The target was UPF0235 protein DCQ77_11960 from Betaproteobacteria, possibly a single domain of it: MQFEPEQARILLYVQPGASSSEIVGLHDGALKLRVAAAAVDGKANTMVCHLIADAFALPRRCVKITVGAKSRRKTIIITPLDGEAAQKLEEMGKRYDKSS

The starting binder was a nanobody, numbered here sequentially along its chain: QVQLQESGGGLVQAGGSLRLSCAASGNIRIIITTGWYRQAPGKEREFVAAISNLDFTNYADSVKGRFTISRDNAKNTVYLQMNSLKPEDTAVYYCASNQGDYWGQGTQVTVSS

Predicted starting complex, target first:
């Protein structure tokens, strides 16, 4: 994960077709997600953004896909990013880096 | 399919405390975050607090320091501890999962001055 004053950039690896959506851990240098959506690109992308926002307890409008909308390897940004939100993201990164 | 049931609302004097509960049932594995929203008469529904299944929390500025959200996984229940209540906190409080995918019926909180 990369942090800048106004936003965070997160690399994702997304596995569709799961029974439920969840953050799994690290996969090849990216945060791995499972999403419950069928392989419909737009719906899966919406579920990705909602999963990230919900898991960090952030407003859903704050999470956007910027790269890889039609790929399992995606980049999202989280913006705007205040100090409290940045601390949550740093803590999340440490949890998955150490526990996976 | 998720069902949410609020409880703990009521009438309280300004400066008092209440604890709201949101019990979840059904397919609870799909719940990632649980939150509280409130709506006063003539106003839009507003966010109050949320807690994720990773224990990250978020609070509206108007309630920070007075309200605490927590969860009990064994009971599939999320709590909102409301301290130092003000008349401005008077509203119907709704529990919602995943930022509005599922809603409870609401519970009335009335704070008298």

The site was mostly helical, comprising target residues from Leu51 to Arg60, including a short loop at Ala57–Pro59, and a second stretch from Glu84 to Tyr96, with Ser20 and Ser21 nearby. The nanobody used all three CDRs and framework Lys64, and this design was the first baseline. All structures and binding effects here are model predictions, not experimental findings.

The first trial was Thr57→Lys in CDR2, where the threonine's backbone hydrogen-bonded to target Lys88. According to the structural model, the change decreased binding. The variant could not be docked reliably, though a new positive charge near Lys88 may have been unwelcome.

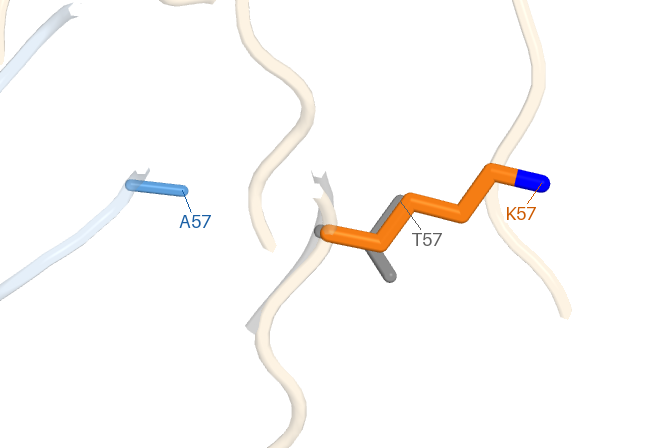
Thr57→Lys near target Ala57, with the old side chain gray, the new one orange and target residues blue. Throughout, dashed lines are the polar contacts of just the one model drawn; the description keeps to bonds found in a majority of the models.

Next came Ile30→Gly + Gln99→Asn. Ile30 in CDR1 had no lasting contact, whereas Gln99 in CDR3 hydrogen-bonded to target Asp54 and the Leu58 backbone and lay against Arg60. For this variant, predicted affinity declined. Its placement was uncertain, and either a shorter amide or a more flexible CDR1 could have been responsible.

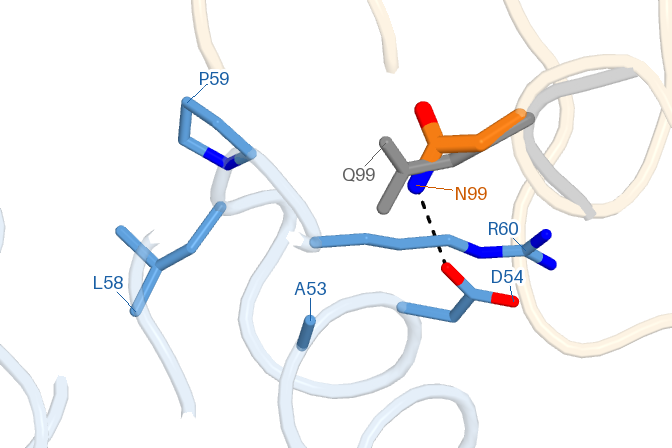
Gln99→Asn with target Asp54, Leu58 and Arg60.

Thr33→Gly + Ala50→Leu altered a CDR1 threonine resting on target Asp54 and a CDR2 alanine grazing target Ala57. With both introduced, the computed verdict for binding was improvement, and the pair entered the baseline. Gly33 made no consistent contact, while Leu50 sat against Ala57. Either the added nonpolar contact or the removal of the threonine might have helped.

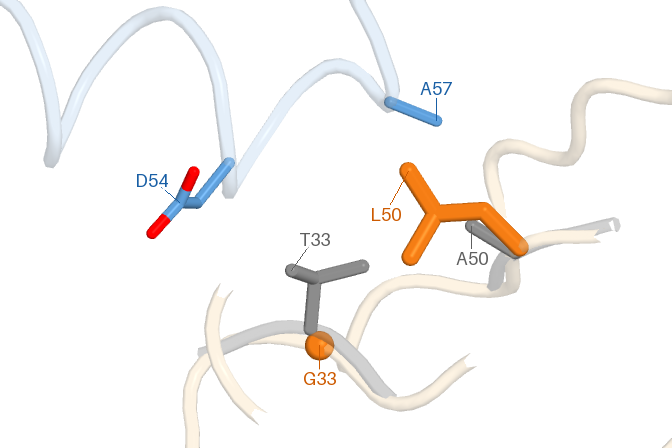
Thr33→Gly + Ala50→Leu with target Asp54 and Ala57.

Asn58→Ala removed a CDR2 amide that touched target Ala57 and hydrogen-bonded to its backbone. Carrying this change, the modelled complex appeared more stable than the baseline, so Ala58 was kept. It only brushed target Ala57 and Lys88. Perhaps the hydrogen bond had not repaid the cost of fitting and desolvating the amide.

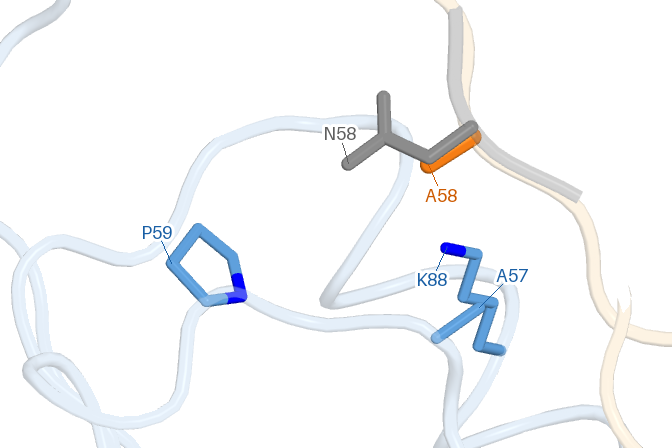
Asn58→Ala with target Ala57, Pro59 and Lys88.

Ser52→Leu + Phe56→Tyr also lay in CDR2. Ser52 touched target Ala55 and hydrogen-bonded to its backbone, while the binder's Phe56 nestled among target Phe56, Lys88, Glu91 and Arg95. Per the model, binding moved sharply downward. No dependable binding geometry emerged. Leucine could not make the serine's side-chain bond, and tyrosine brought a hydroxyl to a largely nonpolar contact, but the trial did not separate these effects.

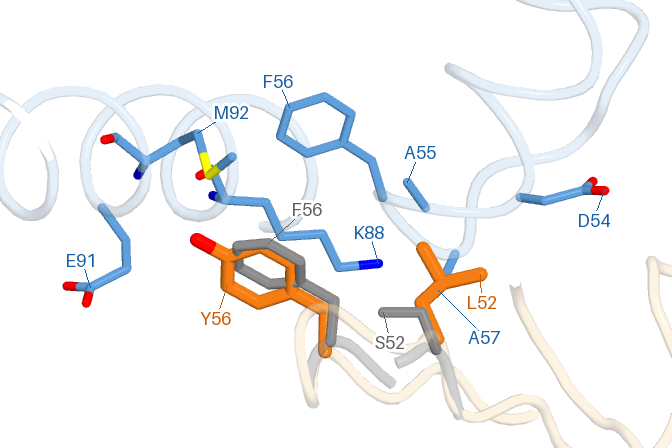
Ser52→Leu + Phe56→Tyr laid onto the earlier design's pose, with target Ala55, Phe56, Lys88 and Glu91.

Arg29→Gln replaced a CDR1 side chain that just reached target Ser19 and Ser20. For predicted binding, this was essentially inconsequential, and the baseline stood. The glutamine had no persistent partner, suggesting that the arginine's peripheral contacts had been worth little.

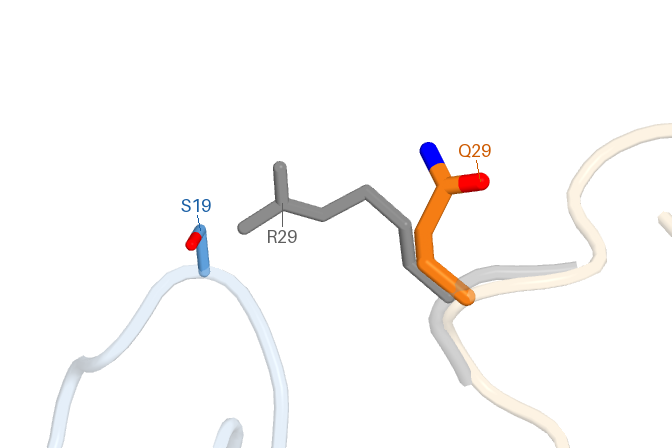
Arg29→Gln near target Ser19.

Arg29→Ala + Asn98→Leu changed that same arginine along with a CDR3 asparagine whose backbone hydrogen-bonded to target Arg60. The structural model indicated that the pair greatly decreased binding. It gave no trustworthy arrangement of the complex. Since position 29 had tolerated glutamine, Leu98 was the likelier cause, although it was not tested alone.

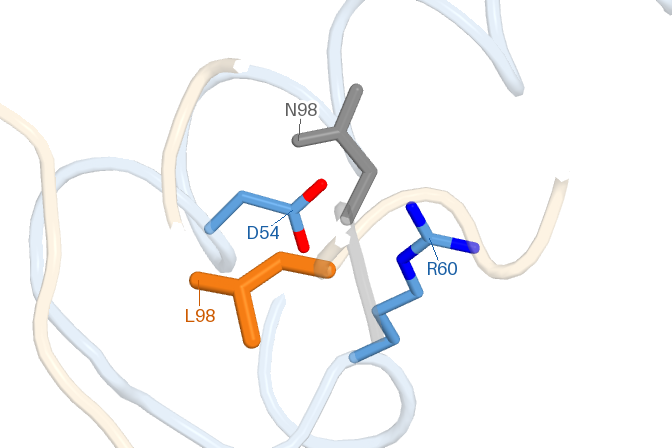
Asn98→Leu laid onto the earlier design's pose, with target Asp54 and Arg60.

Ala58→Gly took away the methyl group of a residue in light contact with target Ala57 and Lys88. The variant's computed affinity fell, and alanine stayed. Glycine kept the same faint contacts, so these did not explain the loss; a looser backbone might have.

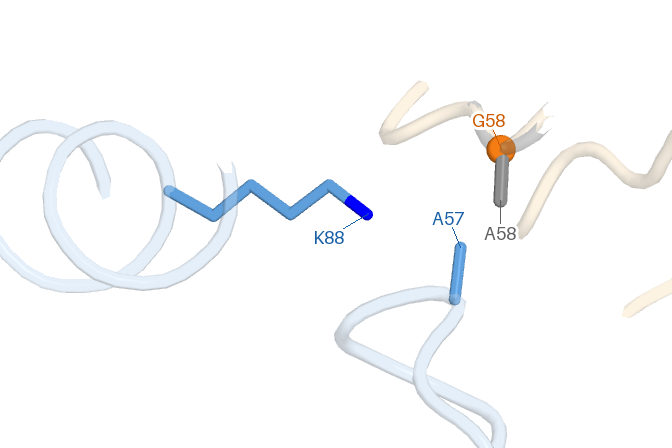
Ala58→Gly with target Ala57 and Lys88.

Ile32→Tyr enlarged a CDR1 residue seated on target Leu51, Asp54 and Ala55. With tyrosine there, the prediction was severe impairment of binding. The new side chain still touched Leu51 and Asp54, and reached target Ser21, hydrogen-bonding to its backbone. However, the Ala55 contact disappeared, as did the one between binder Phe56 and target Arg95. The ring probably fitted the helix poorly and shifted the nanobody, outweighing the new bond.

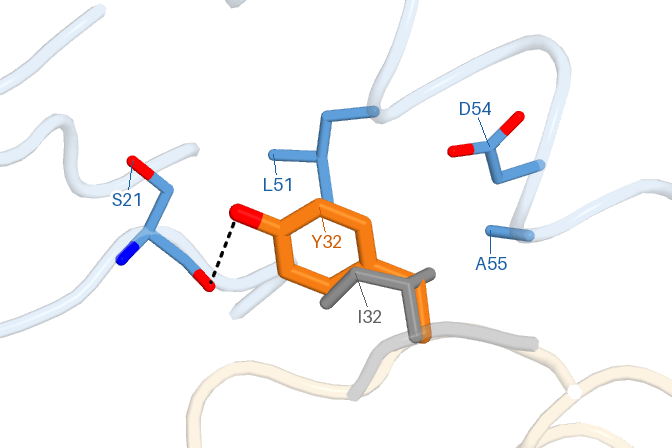
Ile32→Tyr with target Ser21, Leu51, Asp54 and Ala55.

Gly33→Ser + Gln99→Asn combined a change at the noncontacting glycine with another shortening of the glutamine that spanned target Asp54, Leu58 and Arg60. The predicted complex appeared much less stable than the baseline. Ser33 met Asp54, and Asn99 kept its Asp54 hydrogen bond and Arg60 contact but lost the bond to the Leu58 backbone. Both variants containing Asn99 had now fared worse, which suggested that glutamine's reach mattered, though the serine could have contributed.

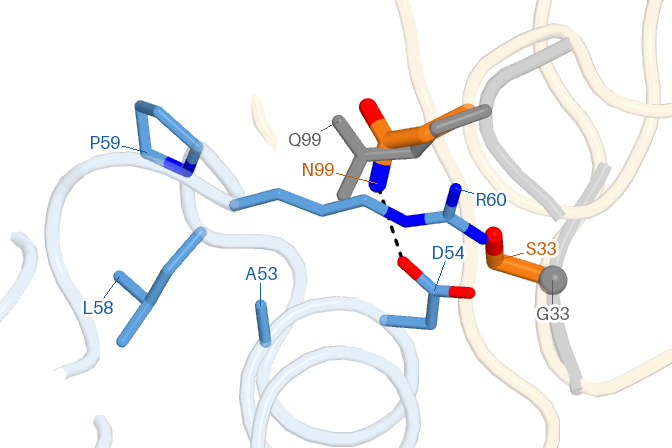
Gly33→Ser + Gln99→Asn with target Asp54, Leu58 and Arg60.

Ala58→Ile put a branched side chain where alanine skimmed target Ala57 and Lys88. Modelled binding dropped far below the baseline. Isoleucine pressed against Ala57 and no longer touched Lys88. Taken with the asparagine and glycine results, this suggested a tight spot that suited a methyl group but little more.

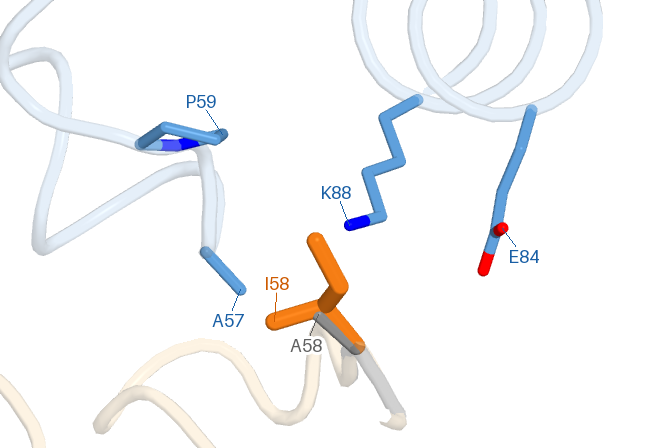
Ala58→Ile with target Ala57, Pro59, Glu84 and Lys88.

Arg29→Ser + Leu50→Ala trimmed the arginine beside target Ser19 and Ser20 and reverted the leucine lying on target Ala57. The pair was predicted to make little difference to binding and was not adopted. Ser29 grazed Ser20, and Ala50 had no regular contact. Unless the changes offset each other, Leu50 added little, hinting that the earlier gain owed more to replacing Thr33.

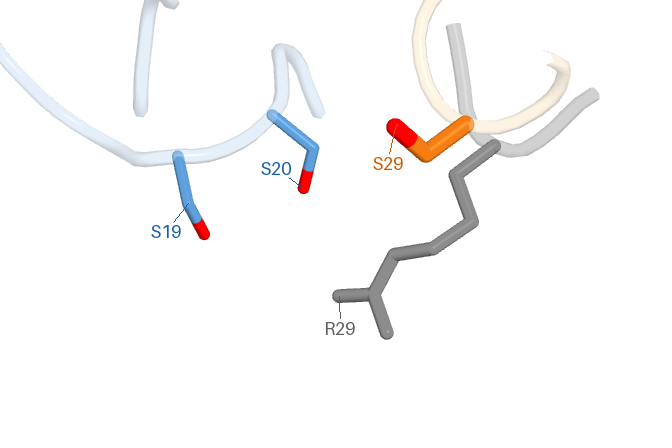
Arg29→Ser with target Ser19 and Ser20.

Asn98→Glu introduced an acid at the residue whose backbone bonded to target Arg60. According to the model, it weakened binding substantially. The binding mode was left unresolved. Glutamate might have paired with Arg60, but target Asp54 was also close and could have repelled it.

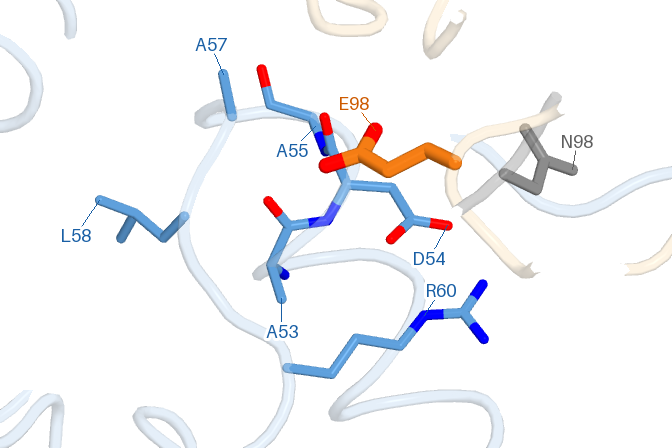
Asn98→Glu laid onto the earlier design's pose, with target Asp54 and Arg60.

Asn98→Tyr placed an aromatic ring at the same Arg60-bonded position. Expected affinity declined steeply, and again the model found no convincing placement. A backbone bond alone did not explain why leucine, glutamate and tyrosine variants all suffered. The compact, polar asparagine may have fitted a confined space or supported the shape of CDR3.

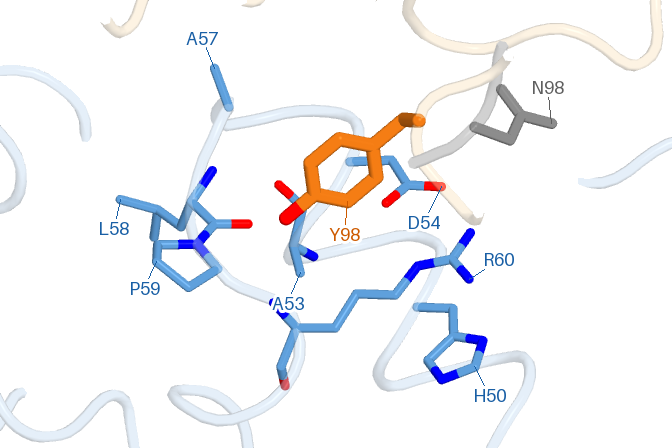
Asn98→Tyr laid onto the earlier design's pose, with target His50, Asp54 and Arg60.

Gly33→Ala added a methyl group to a residue with no stable target contact. The model's verdict was improved binding, and the change joined the baseline. Ala33 rested against target Asp54. Threonine and serine had touched it too, so contact alone was not the explanation. Alanine may have filled the space and steadied the loop without burying a hydroxyl.

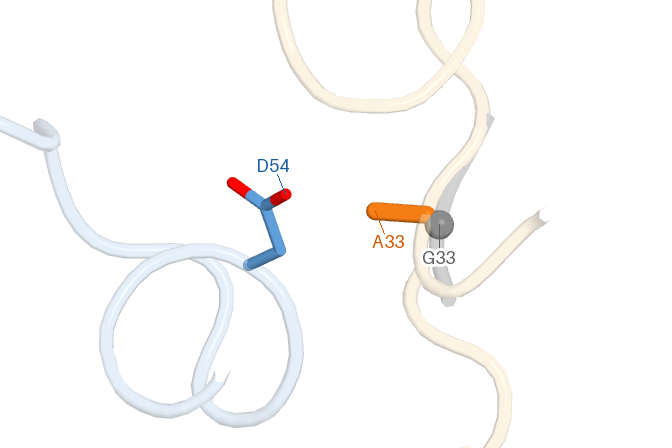
Gly33→Ala with target Asp54.

Phe56→Val removed the binder ring that now contacted target Phe56, Lys88, Glu91, Met92 and Arg95. Carrying valine, the computed complex appeared less stable, so phenylalanine remained. Valine kept target Phe56, Lys88 and Met92 and gained Ala57, but lost Glu91 and Arg95. It was presumably too small to cover the surface that the ring had buried.

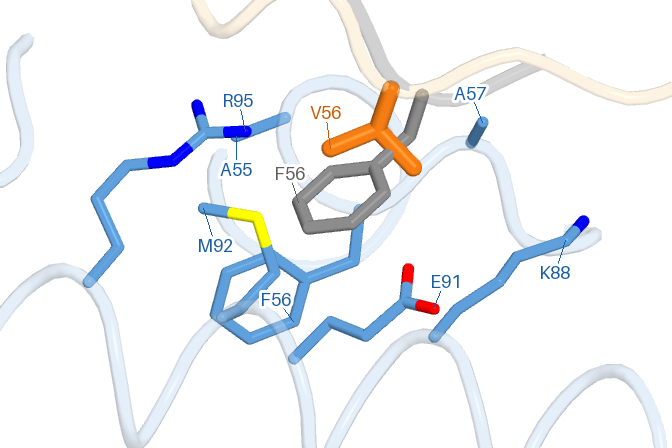
Binder Phe56→Val with target Phe56, Ala57, Lys88, Glu91, Met92 and Arg95.

The best design overall carried Thr33→Ala + Ala50→Leu + Asn58→Ala. Its predicted binding was far better than the starting design's, with moderate confidence in the modelled interface.

Its sequence was: QVQLQESGGGLVQAGGSLRLSCAASGNIRIIIATGWYRQAPGKEREFVALISNLDFTAYADSVKGRFTISRDNAKNTVYLQMNSLKPEDTAVYYCASNQGDYWGQGTQVTVSS

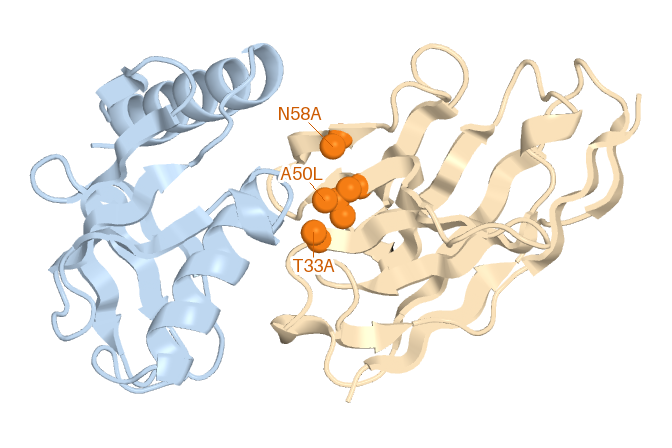
The whole final complex, with the target pale blue, the binder pale orange and side chains differing from the start as orange spheres.

For this target, the predictions favored two hydrophobic anchors on the binder: aliphatic Ile32 on target Leu51 and Ala55, and aromatic Phe56 against target Phe56, Met92 and the long side chains around them. In CDR3 they favored Asn98 and, less certainly, Gln99, whose amide could reach both target Asp54 and the Leu58 backbone. Ser52 and Thr57 were best left alone on the available evidence. The salt bridges from binder Asp101 to target Arg60 and from binder Lys64 to target Glu84, and the backbone bond from binder Leu54 to target Arg95, were retained but never tested.

The preferred changes were small ones: alanine at binder positions 33 and 58, each predicted to beat glycine, while positions 29 and 50 seemed permissive. The predictions argued against bulk at 32, 58 and 98, an acid at 98, lysine at 57 and a smaller side chain at 56. On this surface, a close fit appeared to count for more than an extra hydrogen bond.